Design review of a minibinder against the photosystem II lipoprotein Psb27

The target was Psb27 from the CS clade, with this sequence: MASLKISRPVARRLSVVASAQPQASSSRREVLGASVAAFSLLLSSSPAHAIFGFGDDEQLFNVYSSETTDILGKVKVTLSLDKDDPAKEDSVKSLRKDINQWVAKYRREPKVAGKPSFGNTYSALNALAGHFNSFGATAPIPKKRMDRLQKELDDATSLLSRNR

The starting binder was: DLDEEELERKLERLEELYLEYQFDALDAYDDYYTAHFLAEIRIKDKEELSERLREIYEKYMKKMRKIFEKYMRKVEEVL

The predicted pose of the binder on its target:
């Protein structure tokens, strides 16, 4: 499916107008391709795990809550790093890897994937990954996007605390 | 020359408009991608899913057209 038309940072010439057409960017396709590949690999191994979880819904939900709290915390840490912090790029790279793993693991768990906390967390993680893919790891997040991201993170945290 | 200063101001404004367009487009795509993903993993009935995905795509395309039209109107005001 067509990805967001995201191109390189601002050009200072009239060519900016000509490049504003909606089209998929190569960065978006590379991210989508990597996600699909990781999903395919994890999909091959994940179904067997879900089958063995018949009497372990409580364990599934406890692990889900713990791991989701952890990745939400990683988001807060990564966002707290200054754009000039030498750790910023590595923190973003590690977070993107964790996002892919989190999505691959839980999208195949119907009892988790249906939870509102999963939806809010996914929305926040997807928006964050999209921003980094489109503008780079150290690009500032505009206030409007940051406000939306923070609201989704807070909502997800609240839902998790209520086991939702 | 008098035109150089005005041209530089116009180019700076156009760069700002393009960046605004890029963020608006990213927001619309994030909504589309999340809705599409959640529908795919939550809806088991194939006909229901197909209809839902069509609605999600149509909403996305409508929003993208509005974003592009707004961007173009602002560009025309600068030129």

All structures and binding outcomes here came from prediction, and none was measured.

The first variant changed binder phenylalanine 23 to tyrosine. Phe23, in the first helix, had rested against the target's Phe135, Pro142 and Arg145. The binder bearing this substitution was predicted to engage the target more tightly than the starting design, and it became the best design so far. The binder shifted, and Tyr23 lay against the target's His131, Phe135 and Pro142. Tyrosine keeps the aromatic ring and adds a hydroxyl, but no hydrogen bond appeared, so the gain may have come from the altered seating.

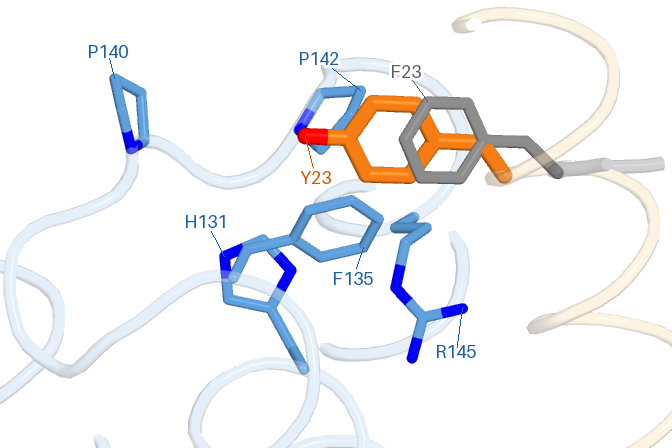
Phenylalanine 23 to tyrosine beside target His131, Phe135, Pro140, Pro142 and Arg145, with the old side chain gray, the new one orange and target residues blue. These views use one predicted model apiece and draw its polar contacts as dashes; a bond that most other predictions lack is treated as absent in the text.

Next came tyrosine 33 to glutamine, further along the same helix, where the ring had packed against the target's Tyr122 and Asn126. With glutamine in place, the binder appeared in the model to outbind the best design so far, and the substitution was kept. The binder moved again, and Gln33 gave up the target's Tyr122 but hydrogen-bonded to its Asn126. Side-chain amides can both donate and accept hydrogen bonds, and that pairing probably suited this spot better than a bulky ring.

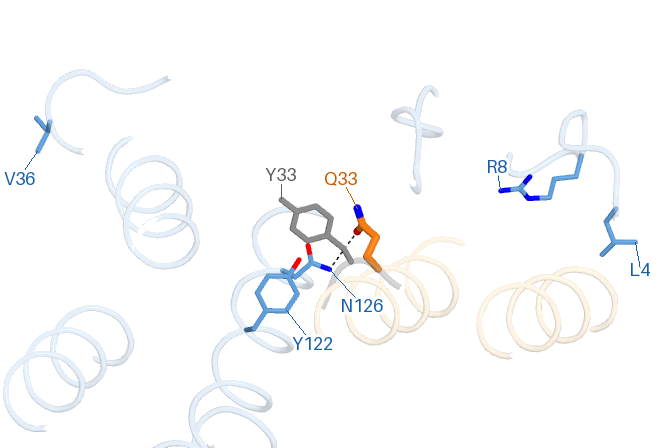
Tyrosine 33 to glutamine, with target residues including Tyr122 and Asn126.

Aspartate 30 to threonine replaced a first-helix residue that touched the target's Ala127 and formed a salt bridge with its Arg145. Following this substitution, the binder was predicted to bind about as strongly as before, and Asp30 stayed. In a shifted arrangement, Thr30 still touched Ala127 and made a backbone hydrogen bond with the target's Asn126, while binder Thr34 gained a hydrogen bond to the same asparagine. These bonds may have offset the lost salt bridge.

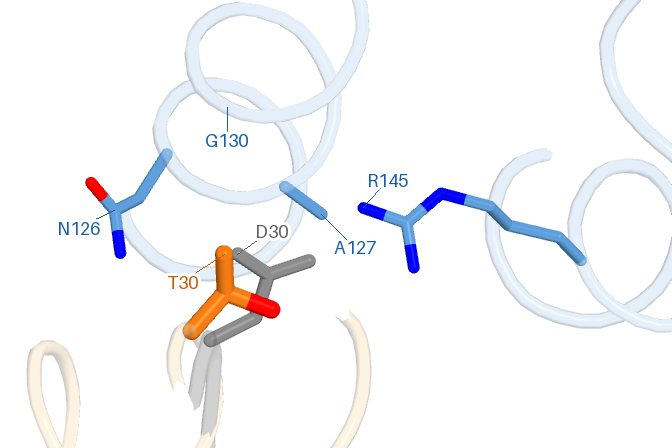
Aspartate 30 to threonine near target Asn126, Ala127, Gly130 and Arg145, with the old binder overlaid on the new placement.

One helical turn earlier, aspartate 27 to glutamate lengthened another acid paired with the target's Arg145. The binder with glutamate was expected to bind about as avidly as the best design so far, and was set aside. The binder shifted, and Glu27 paired with the target's Arg148 instead. Trading one arginine for another was apparently an even exchange.

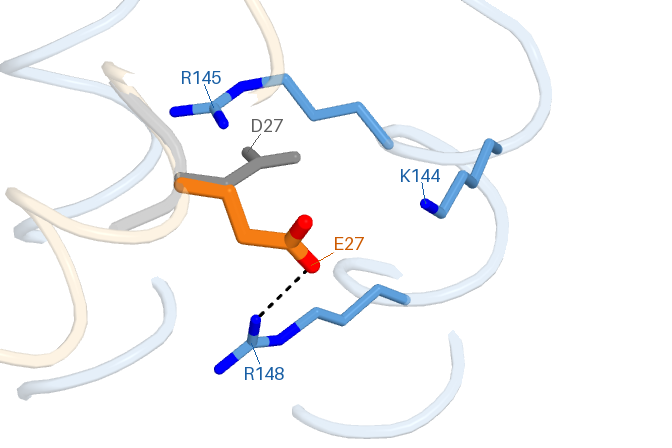
Aspartate 27 to glutamate, with target Lys144, Arg145 and Arg148.

Tyrosine 29 to lysine removed a first-helix ring that had leaned on the target's Ala18. Predicted binding improved over the best design so far, and Lys29 was carried forward alongside Tyr23 and Gln33. The binder adopted a different placement, in which the lysine only grazed the target's Val31. So slight a contact did not explain the gain, which may have owed more to the repositioning as a whole.

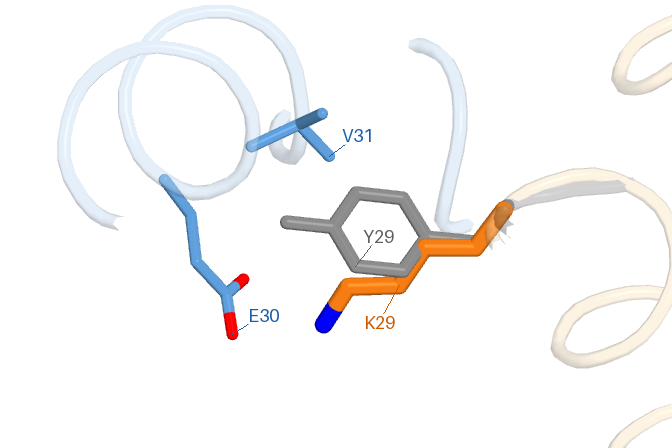
Tyrosine 29 to lysine near target Glu30 and Val31, with the old binder overlaid on the new placement.

Glutamate 40 to arginine reversed the charge of a residue late in the first helix that had no stable contact with the target. The binder bearing arginine was predicted to engage the target about as tightly as the best design so far, and Glu40 was retained. Arg40 sat close to the target's Arg107. Like charges repel, but a long, flexible side chain may have eased any penalty.

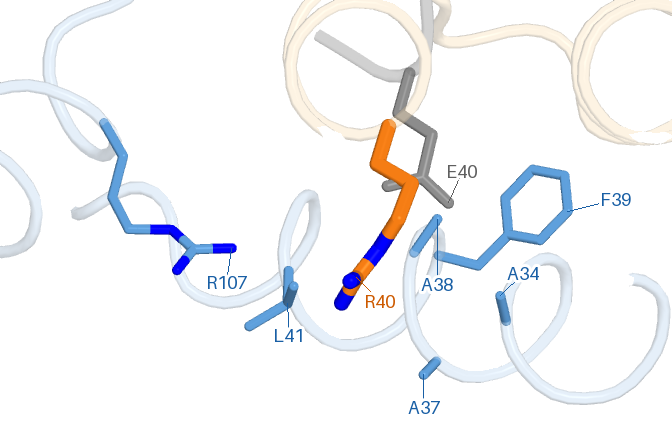
Glutamate 40 to arginine, with target residues including Ala37, Ala38 and Arg107.

Aspartate 30 to glutamate revisited the acid that touched the target's Ala127 and paired with its Arg145. With glutamate in place, the binder appeared in the model to underperform the best design so far, and it was dropped. Glu30 kept both interactions, but its neighbors changed. Binder Tyr23 lost the target's His131 and binder Leu26 lost its Gly130, while binder Gln33 and His36 picked up the target's Ser35 and Leu32, respectively. The longer side chain probably preserved the salt bridge at the expense of nearby packing.

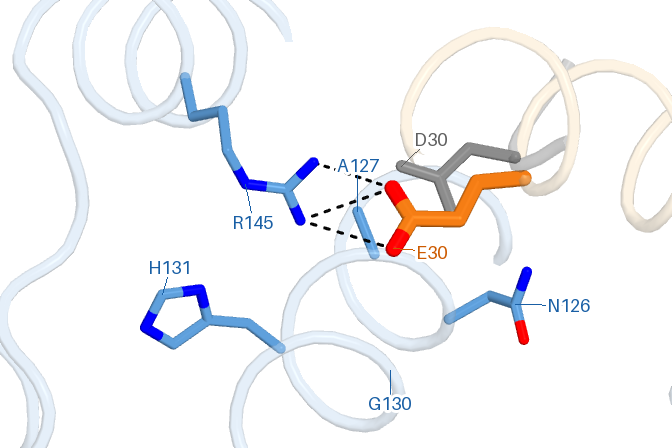
Aspartate 30 to glutamate, with target Asn126, Ala127, Gly130, His131 and Arg145.

Next door, aspartate 31 to threonine removed an acid that formed a salt bridge with the target's Arg148. Following the substitution, computed binding was about as strong as before, and Asp31 remained. Thr31 made no lasting contact, but binder Asp27 and Asp30 both paired with Arg148, and binder Tyr57 met the target's Ser27. The neighboring acids seemed able to cover for the missing one.

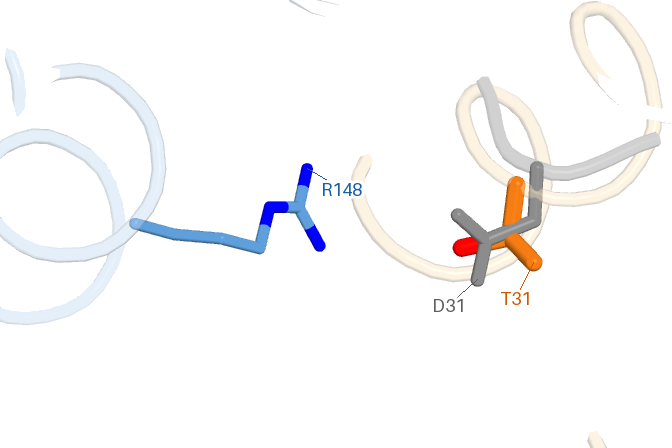
Aspartate 31 to threonine, with target Arg148.

Tyrosine 18 to glutamine replaced a first-helix ring lying against the target's Ala20. The resulting binder was expected to bind about as avidly as the best design so far, and was not taken further. The binder shifted, Gln18 found no steady partner, and binder Phe68 came away from the target's Pro22. Packing on this loop of the target apparently contributed little.

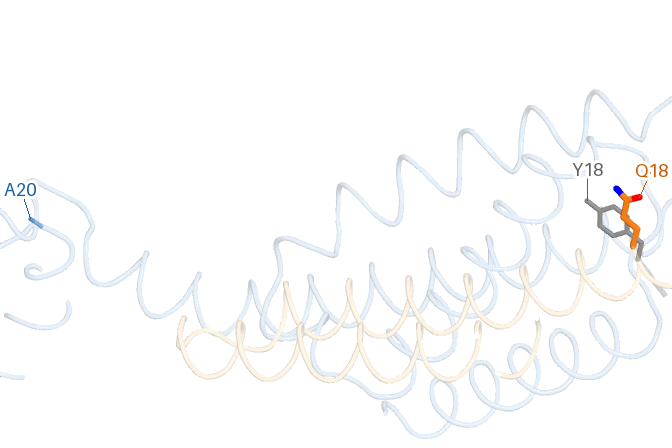
Tyrosine 18 to glutamine, with target Ala20.

Aspartate 30 to isoleucine put a branched hydrocarbon where the acid had met the target's Ala127 and Arg145. Predicted binding deteriorated relative to the best design so far, so Asp30 was kept. Ile30 touched Ala127, with nothing to replace the salt bridge. Threonine had also lost that bridge, in an earlier background, but had brought new hydrogen bonds, whereas glutamate had kept it and still fared worse. Together, the results suggested a preference for a short, polar side chain.

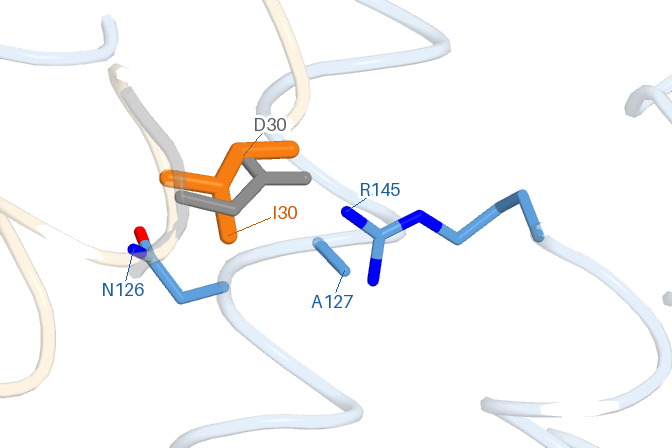
Aspartate 30 to isoleucine near target Asn126, Ala127 and Arg145, with the old binder overlaid on the new placement.

Tyrosine 23 to phenylalanine reversed the first substitution, at a point when Tyr23 packed against the target's His131, Phe135, Pro142 and Arg145. The binder bearing phenylalanine was predicted to engage the target about as tightly as the best design so far, and Tyr23 stayed. Phe23 touched the same residues. With Gln33 and Lys29 present, the ring seemed sufficient, so tyrosine's earlier advantage probably depended on how the binder was then seated.

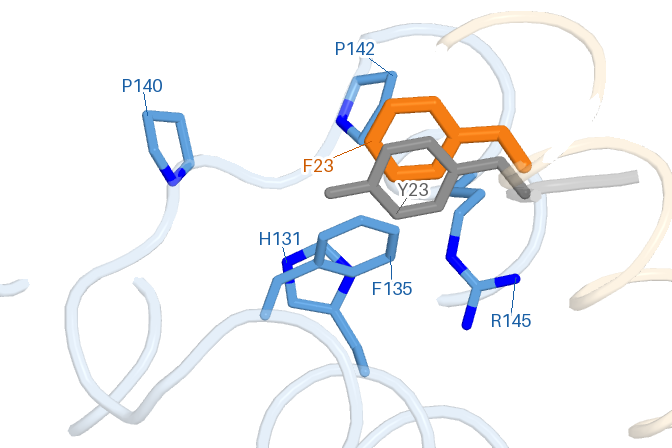
Tyrosine 23 to phenylalanine, with target His131, Phe135, Pro140, Pro142 and Arg145.

In the second helix, phenylalanine 68 to alanine removed a ring that rested on the target's Pro22. With alanine in place, the binder appeared in the model to match the best design so far, which was left unchanged. The binder shifted and Ala68 had no stable contact with the target. As with the substitution at position 18, losing the proline contact seemed to cost little.

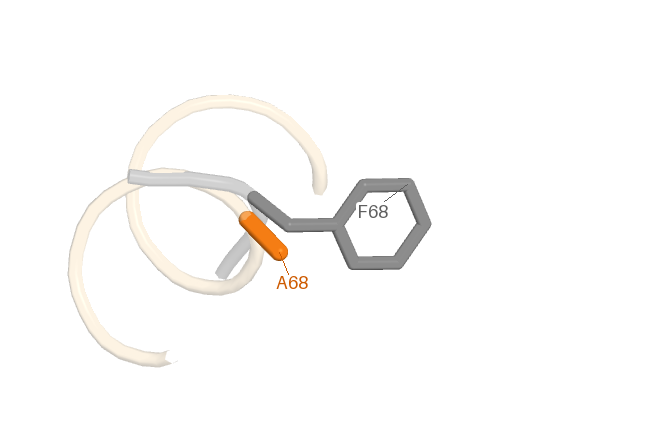
Phenylalanine 68 to alanine, with the old binder overlaid on the new placement and no target residue near enough to draw.

Leucine 11 to isoleucine altered a residue early in the first helix that packed against the target's Val10, Arg13 and Leu14. Following this change, the binder was predicted to bind about as strongly as before, and Leu11 was retained. Ile11 met the same partners, suggesting that this largely hydrophobic patch accepted either branching pattern.

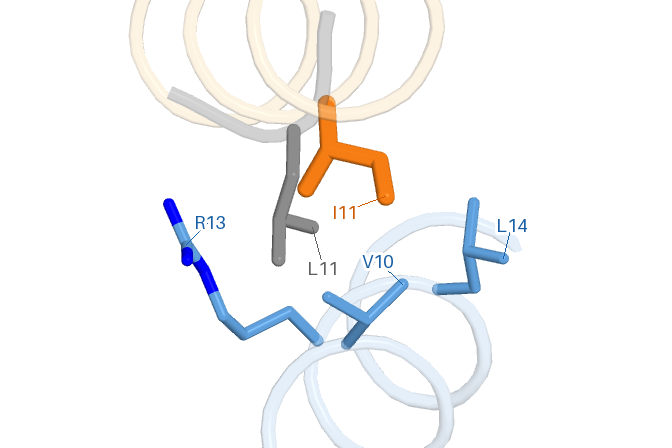
Leucine 11 to isoleucine, with target Val10, Arg13 and Leu14.

Leucine 2 to phenylalanine fell in the binder's N-terminal loop, where the leucine had no steady contact with the target. The binder with phenylalanine was expected to bind about as avidly as the best design so far, and was not adopted. Although the binder shifted, Phe2 also stayed unengaged, so the larger side chain presumably had nothing to contribute.

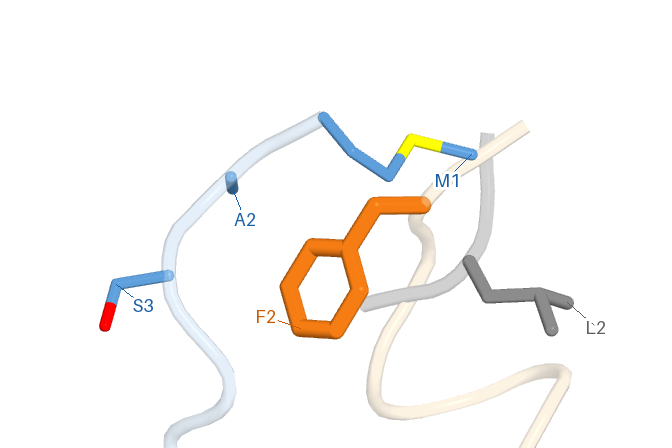
Leucine 2 to phenylalanine, with target Met1, Ala2 and Ser3.

Alanine 25 to arginine enlarged a first-helix residue that only brushed the target's Gln23. Predicted binding held steady against the best design so far, and Ala25 stayed. Arg25 packed against that glutamine but formed no hydrogen bond or salt bridge. The added contact may have been too modest to repay restraining a flexible side chain.

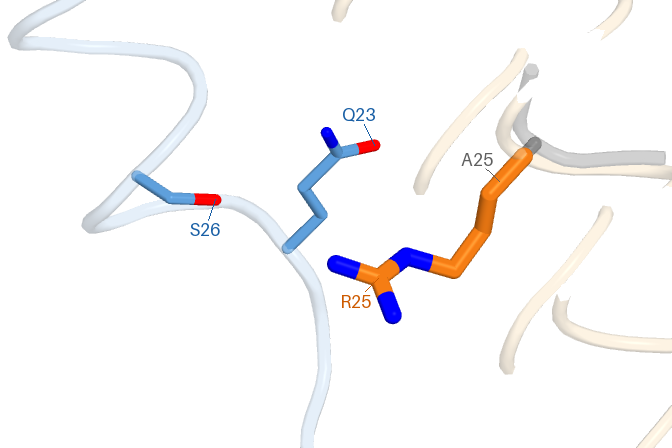
Alanine 25 to arginine, with target Gln23 and Ser26.

Aspartate 3 to serine removed a charge from the N-terminal loop, at a position with no stable target contact. The binder bearing serine was predicted to engage the target about as tightly as the best design so far, and Asp3 was kept. Ser3 made no lasting contact either, consistent with this end of the binder lying outside the interface.

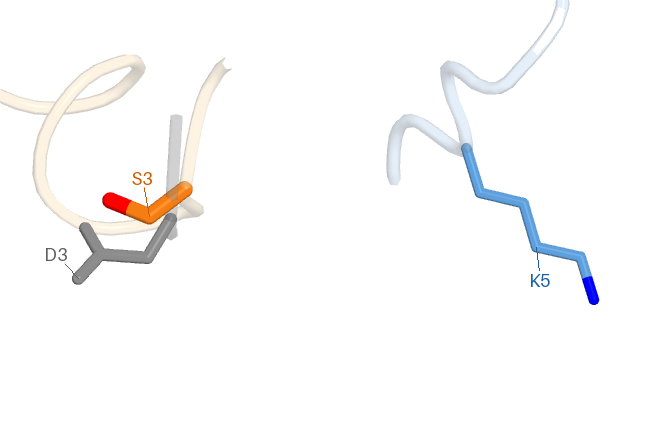
Aspartate 3 to serine, with target Lys5.

The best design overall combined phenylalanine 23 to tyrosine, tyrosine 33 to glutamine and tyrosine 29 to lysine. It was predicted to bind far better than the starting design, and its interface was modelled with confidence.

Its sequence was: DLDEEELERKLERLEELYLEYQYDALDAKDDYQTAHFLAEIRIKDKEELSERLREIYEKYMKKMRKIFEKYMRKVEEVL

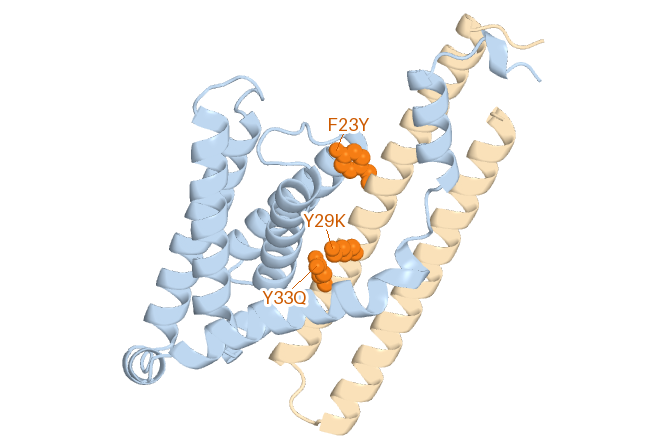
The whole final complex, with the target pale blue, the binder pale orange and side chains that differ from the start shown as orange spheres.

For this target, the predictions favored an interface carried mainly by the binder's first helix. They favored an aromatic ring at position 23 against the target's His131, Phe135 and Pro142, with tyrosine and phenylalanine equivalent in the final setting. At 33 they favored glutamine, hydrogen-bonded to the target's Asn126, and at 29 lysine over tyrosine, for reasons the contacts left unclear. Position 30 did best with a short, polar side chain, while acids at 27, 30 and 31 complemented the target's Arg145 and Arg148 and seemed partly able to cover for one another. Position 11 accepted leucine or isoleucine against the target's Val10 and Leu14.

Other modelled contacts were never varied, so their importance was untested. Among them, binder Leu26 packed on the target's Phe135, binder Thr34, Phe37, Leu38 and Ile41 covered the surface around its Phe118 and Tyr122, binder Arg42 hydrogen-bonded to the backbone of its Ala113 and Lys115, and binder Glu8 and Glu15 paired with its Arg13. The substitutions tried at binder positions 2, 3, 18, 25, 40 and 68 offered no clear predicted gain. What the predictions argued against was restoring tyrosine at 29 or 33, or giving position 30 a longer acid or a bulky hydrophobic side chain.